The target is a response regulator receiver protein from Cyanobacteriota.

Target sequence: MSRILIAEDEERIAAFIEKGLINNGFQVAIADNGEAALQMLEDDAFDLLLLDMQLPIKSGWIVLEKLQAQKKYIPIIIISAYFDAREVINKLPNQNIIDYVAKPFRFADLLMRIQNSLRLSNSYLAQI

Starting binder sequence: SKSAEDVLELLERLLDVVEEAAETEPLSPAERFFRDFLEQQREFLEENGEDEDPDELELMVAILRQLFRKFLPDSPGAEEIASIFEEFFNQ

A model of the two together, with the target as the first chain:
Amino acid sequence: MSRILIAEDEERIAAFIEKGLINNGFQVAIADNGEAALQMLEDDAFDLLLLDMQLPIKSGWIVLEKLQAQKKYIPIIIISAYFDAREVINKLPNQNIIDYVAKPFRFADLLMRIQNSLRLSNSYLAQI
Amino acid sequence: SKSAEDVLELLERLLDVVEEAAETEPLSPAERFFRDFLEQQREFLEENGEDEDPDELELMVAILRQLFRKFLPDSPGAEEIASIFEEFFNQ
């Protein structure tokens, strides 16, 4: 059973994503800021991080920088406003980033991307 | 629970506020993005609303509110827009 960390500060959005992921067989934890996200990633094992780039306290950019500096490998799907997604791709190449999702998004589309990302990661790692 | 009709009414009310503000001053780039997002969602629901899961609809509205709060908190009509979102979620 894959375990997903949601780094999202809007409680209503996080709750909707959590409900949908639990209903689809995932374990879920929620961090409502960047510092909490980093602490949870240190304390527990996760298979995927859903990262909102506009987190308070420690922004999504700081989370990416810290994970890269620590050489922490976890697949990351970036979630950000439509016009921000291209900026994220251009400013900070990060080997952990496996997909980008623009807001507003559909849960069904996010779920498909999560499932594809976890399947591809497992298949790739199994071949190496 | 919310229906596609409830969300379309919300979107139309939000667009009315944005377009009324535009009558006095040109919209900023961020305000134009927000208007375009609202119009895009309205068109999407007009084509797909029959099949929409109520949870998907509430998620979409929650994301739109988040985008407004993070990028447009001080724009013309912002207080009315915030009230429209609060009314939607408090019903």

Nothing here is measured by experiment: all structures and effects on binding are computed predictions.

What does F71N do, given that the binder's Phe71 rests against target Ala81 and Phe83? It is predicted to strengthen binding, and the variant becomes the incumbent, the best design so far and the base for further swaps. Asn71 still touches Phe83 and adds a hydrogen bond to target Gln54, so this spot probably suits a small amide better than a ring.

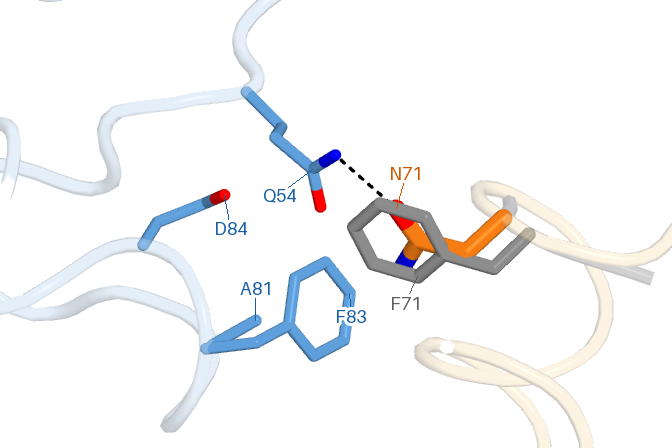
F71N, with the old side chain in gray, the new one in orange, and target Gln54, Ala81 and Phe83 in blue. These views use one predicted model apiece and draw its polar contacts as dashes; the text counts only contacts that most of the models share.

How does A62E fare, where the binder's alanine touches target Arg12? The predicted effect is negative, so the incumbent stays. Glu62 forms a salt bridge with Arg12, but binder Phe89 loses contact with that arginine. An exposed charge pair may not repay the lost packing.

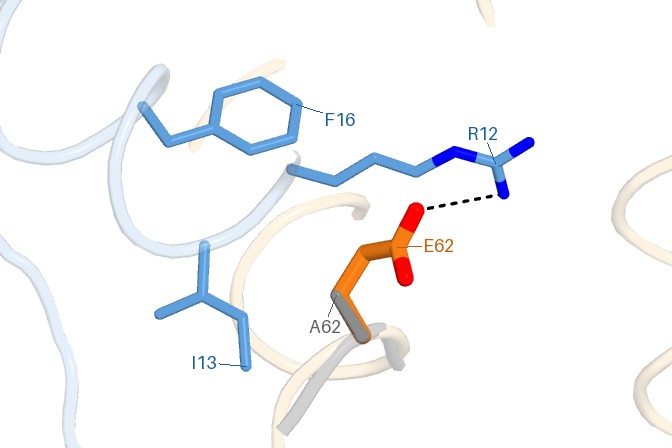
A62E beside target Arg12, Ile13 and Phe16.

What about E56K+I63K+F89L? Binder Glu56 lies against target Arg106 and Phe107 and hydrogen-bonds to the backbone of Phe107 and Ala108; Ile63 touches Ile13 and Lys103 through Phe105; Phe89 meets Arg12. The step is predicted to weaken binding greatly. No reliable bound arrangement emerges. Lysines near the target's Arg106 and Lys103 could be repelled, though no single swap can be blamed.

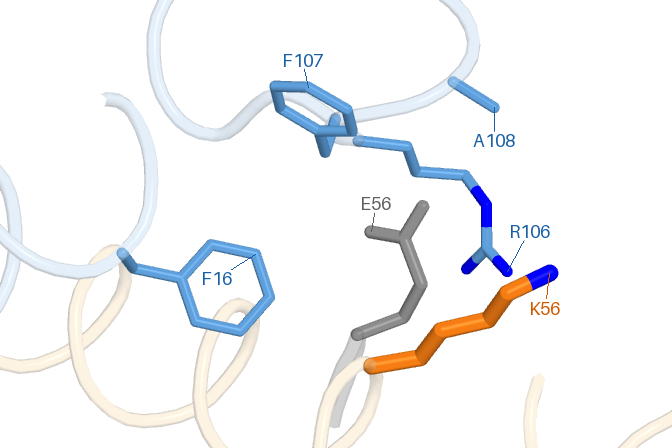
E56K overlaid on the incumbent's pose, near target Arg106, Phe107 and Ala108.

How does F33D+L67H+N71E compare? Binder Phe33 touches target Tyr82 and Phe83, Leu67 meets Ala81, Lys103 and Pro104, and Asn71 bonds to Gln54. Binding is predicted to weaken. His67 hydrogen-bonds to Tyr82, but Asp33 has no lasting partner and Glu71 only grazes Gln54. One new bond probably cannot replace the nonpolar contacts given up.

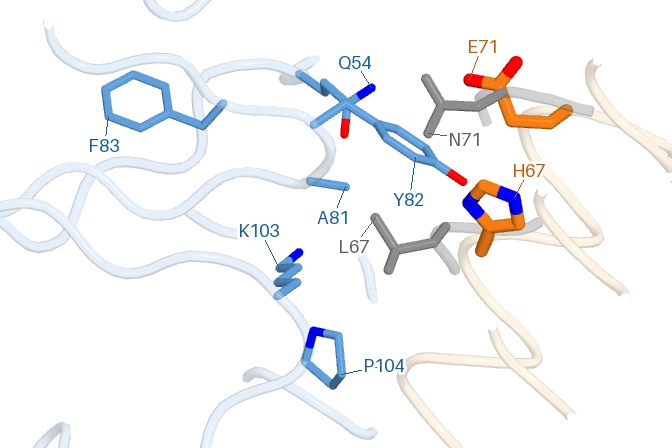
L67H and N71E among target Gln54, Ala81, Tyr82 and Phe83.

What follows from E52F+E56W+I63L, which replaces the binder's salt bridge to target Arg106, its backbone-binding Glu56, and the isoleucine against Ile13? The predicted effect is strongly negative. The complex cannot be modelled with confidence. Plausibly, aromatic rings are poor substitutes for acids beside an arginine and exposed backbone.

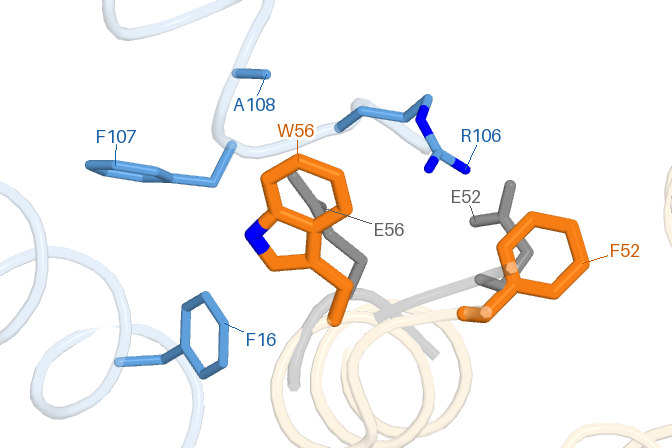
E56W and E52F overlaid on the incumbent's pose, near target Arg106, Phe107 and Ala108.

Where does F33G+E52Q+R69Q lead? Binder Phe33 leans on target Tyr82 and Phe83, while Glu52 and Arg69 pair with Arg106 and Glu10. This step is predicted to weaken binding. None of the replacements keeps a stable contact, and binder Glu56 loses its backbone bonds too, suggesting that peripheral contacts help seat the rest.

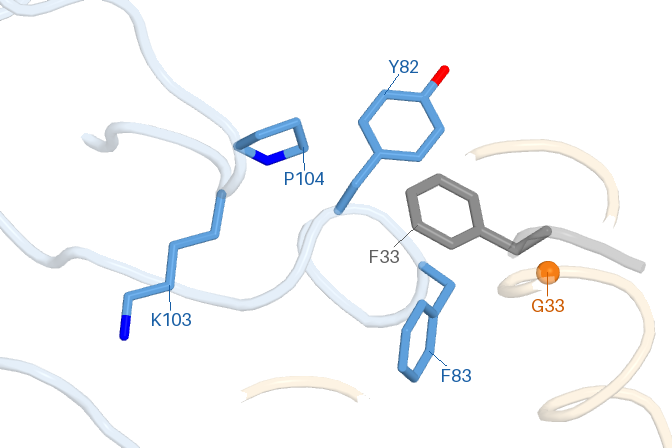
F33G near target Tyr82 and Phe83.

What happens with K70Y, where the binder's lysine pairs with target Asp9 and bonds to the backbone of Gln54? The predicted effect is negative. Tyr70 lies against Gln54 but keeps neither polar link. This acidic corner of the target likely prefers a positive charge.

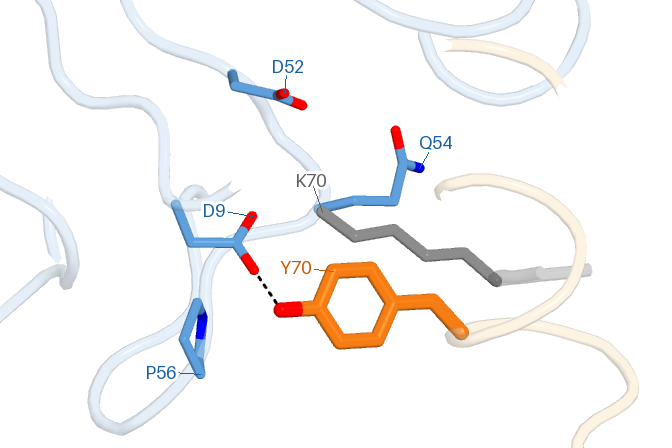
K70Y with target Asp9, Asp52 and Gln54.

How does E56I+L67Q+F89W turn out? The binder's Glu56 holds the target backbone, Leu67 covers Ala81, Lys103 and Pro104, and Phe89 touches Arg12. Weaker binding is predicted. Trp89 retains Arg12, and Gln67 touches Ala81 and bonds to Gln54, while binder Asn71 loses its own bond there. Ile56 touches only Arg106, and its inability to hydrogen-bond is a likely cost.

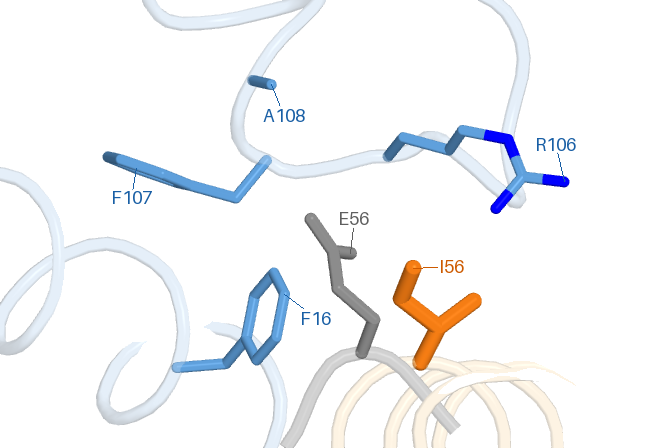
E56I near target Arg106, Phe107 and Ala108.

What does E56T do alone, at the binder glutamate that bonds to target Phe107 and Ala108? It is predicted to weaken binding sharply. Thr56 makes no persistent contact. Threonine is polar, but uncharged and probably too short to reach the backbone.

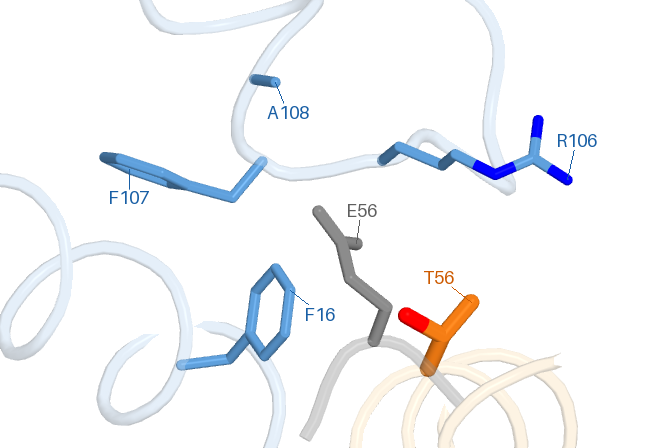
E56T facing target Arg106, Phe107 and Ala108.

And E56V+L59M+R69T? Besides the backbone-binding Glu56, this changes binder Leu59, nestled against target Ile13, Phe16 and Phe107, and Arg69, paired with Glu10. The predicted effect is heavily negative. The binder settles in a different position: Val56 touches only Arg106, Met59 trades Phe107 for Pro104 and Phe105, and Thr69 loses Glu10. Losing polar anchors may let the helix slide.

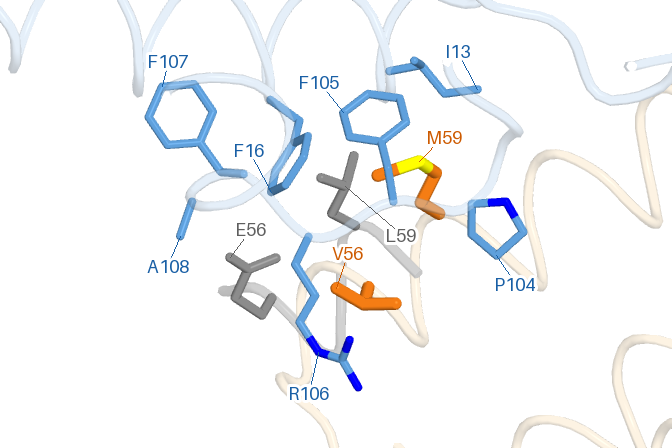
L59M and E56V with target Ile13, Phe16 and Pro104 through Ala108.

What comes of E58D+A62Q+R65A? Binder Glu58 has no regular partner, Ala62 touches target Arg12, and Arg65 pairs with Glu10. Binding is predicted to weaken a great deal. Asp58 gains a salt bridge to Arg12 and Gln62 reaches Arg12 and Ile13, but the Glu10 pairing goes, as do binder Glu56's bond to Ala108 and Phe89's contact with Arg12. These losses may outweigh the gains, though they hardly explain so large a drop.

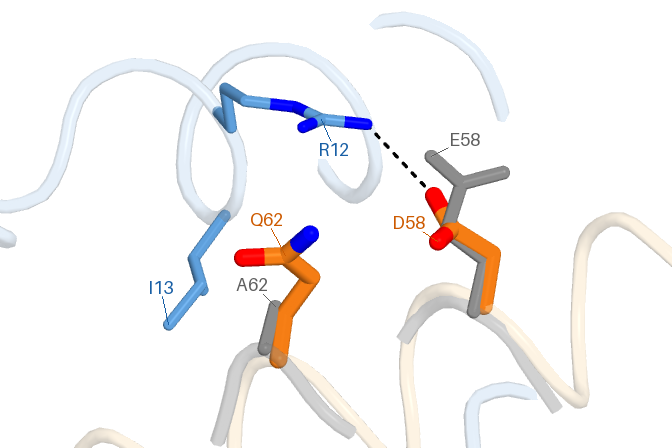
A62Q and E58D beside target Arg12 and Ile13.

How does F44R+A62V+L67Y perform, where binder Phe44 skims target Arg106, Ala62 meets Arg12, and Leu67 covers Ala81, Lys103 and Pro104? Its predicted effect is negative. Val62 extends to Glu10 and Ile13, but Arg44 brings positive charge near Arg106, and Tyr67 only brushes Ala81. Repulsion and a poorly fitting ring could both contribute.

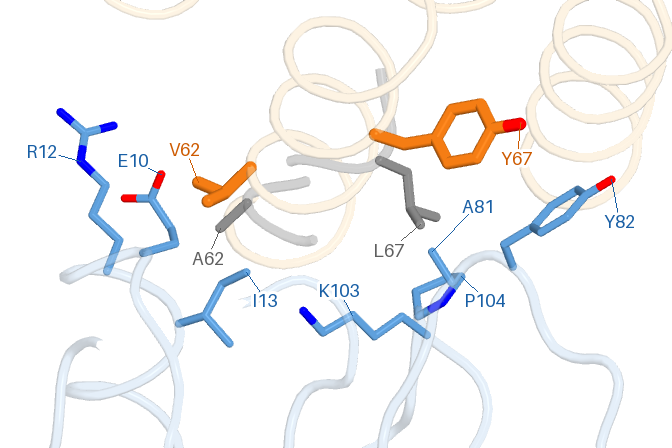
A62V and L67Y with target Arg12, Ile13, Ala81 and Lys103.

What does E56I do by itself to the binder's hold on target Arg106, Phe107 and Ala108? The predicted effect is strongly negative. No trustworthy complex results, which supports a need for the carboxylate's hydrogen bonds. Why the same swap costs less alongside L67Q+F89W is unclear.

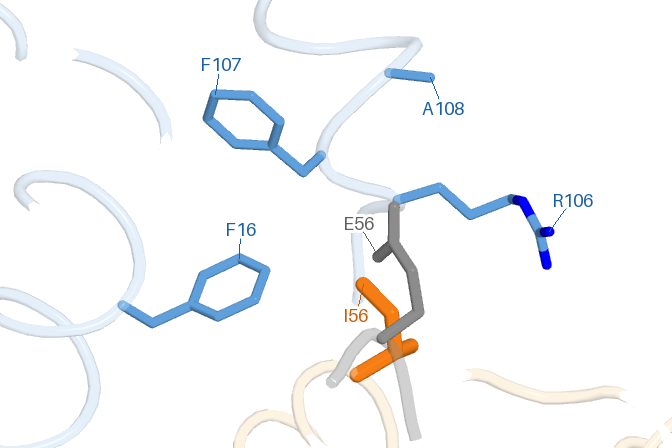
E56I alongside target Arg106, Phe107 and Ala108.

What of Q66R, where the binder's glutamine hydrogen-bonds to target Glu8 and Lys103 and touches Ile13? It is predicted to weaken binding severely. The model finds no dependable placement. An amide can donate to an acid and accept from a lysine, whereas arginine only donates and may be repelled by Lys103.

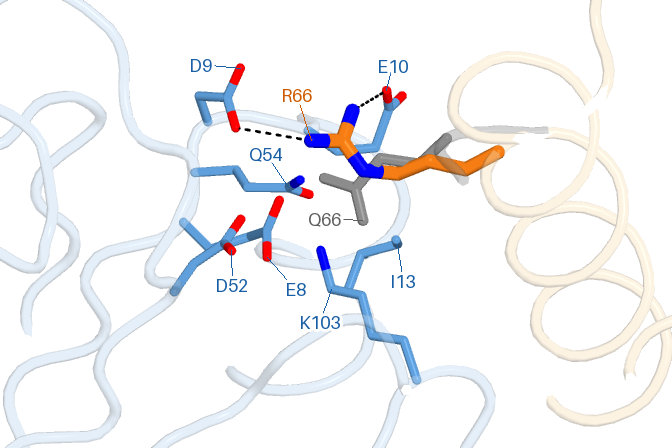
Q66R among target Glu8, Ile13 and Lys103.

How does F33M+L59H+L67N fare? Binder Phe33 touches target Tyr82 and Phe83; Leu59 meets Ile13, Phe16 and Phe107; Leu67 meets Ala81, Lys103 and Pro104. Much weaker binding is predicted. The binder's position becomes uncertain, perhaps because polar side chains replace both leucines on largely nonpolar surfaces.

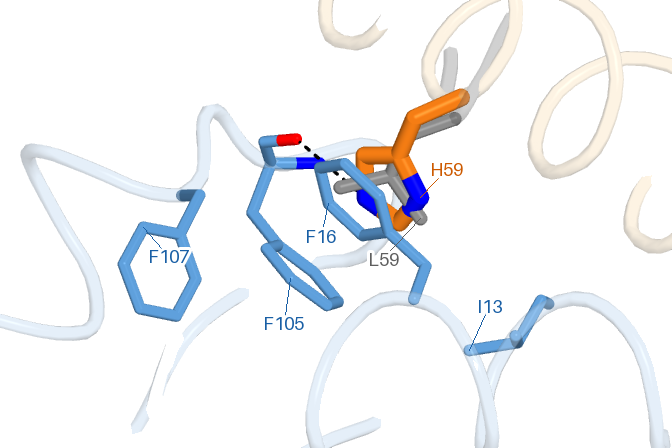
L59H with target Ile13, Phe16, Phe105 and Phe107.

What results from F44Y+A62I+I63Q, where binder Phe44 skims target Arg106, Ala62 touches Arg12, and Ile63 lies against Ile13 and Lys103 through Phe105? The predicted effect is positive, and this becomes the incumbent. Tyr44 has no consistent contact, but Ile62 spans Arg12 and Ile13, and Gln63 keeps most of the old packing while hydrogen-bonding to the Phe105 backbone. Binder Leu64 also reaches Pro104. Fuller packing and the backbone bond may both help, though neither is tested alone.

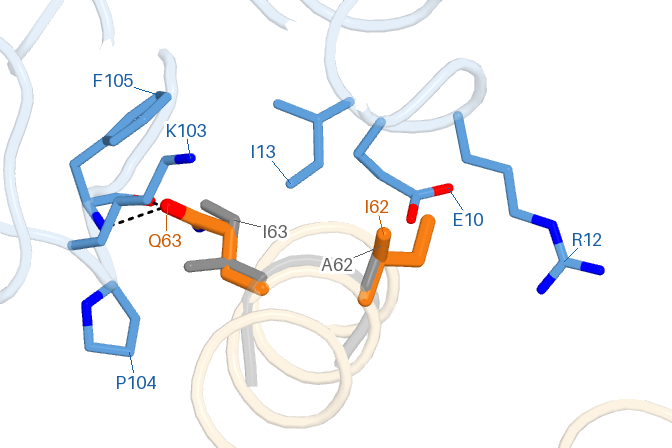
I63Q and A62I with target Arg12, Ile13, Pro104 and Phe105.

What does P29K+F37T+L59F do? Binder Pro29 has no stable contact, Phe37 touches target Pro104, and Leu59 now meets Phe16, Phe105 and Phe107. The step is predicted to strengthen binding, and is kept. Lys29 stays free, Thr37 retains Pro104, and Phe59 adds Ile13 to the aromatic cluster. Binder Gln41 gains Pro104 and Tyr44 bonds to Arg106, while Asn71 leaves Phe83. A ring plausibly fills the hydrophobic patch better, but the swaps share the credit.

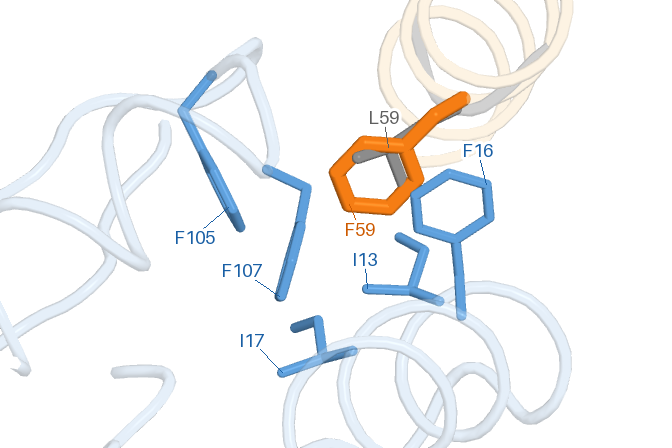
L59F among target Ile13, Phe16, Phe105 and Phe107.

The best design overall carries F71N, F44Y+A62I+I63Q and P29K+F37T+L59F. It has a confidently modelled interface and is predicted to bind far better than the start.

Final sequence: SKSAEDVLELLERLLDVVEEAAETEPLSKAERFFRDTLEQQREYLEENGEDEDPDELEFMVIQLRQLFRKNLPDSPGAEEIASIFEEFFNQ

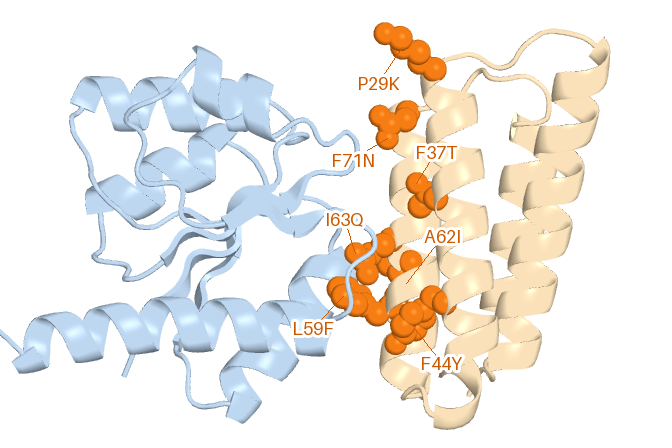
The final complex, target in pale blue and binder in pale orange, with changed side chains as orange spheres.

Against this target, the predictions favor a binder whose third helix combines hydrophobic packing with precise polar anchors. Single swaps give the clearest support for Glu56 at the backbone of target Phe107 and Ala108, Gln66 between Glu8 and Lys103, Lys70 by Asp9, and Asn71 at Gln54.

Combined swaps suggest a large hydrophobe at binder position 59 for target Ile13, Phe16, Phe105 and Phe107, isoleucine at 62 over Arg12 and Ile13, glutamine at 63 for the Phe105 backbone, and leucine at 67 against Ala81. Around the edge, the favored design has Glu52 and Tyr44 at target Arg106, Phe33 at Ala81, and Phe89 at Arg12.

The predictions argue against shortening Glu56 or making it nonpolar, against placing positive charge near target Lys103 or Arg106, and against gaining a salt bridge to Arg12 at the expense of existing contacts.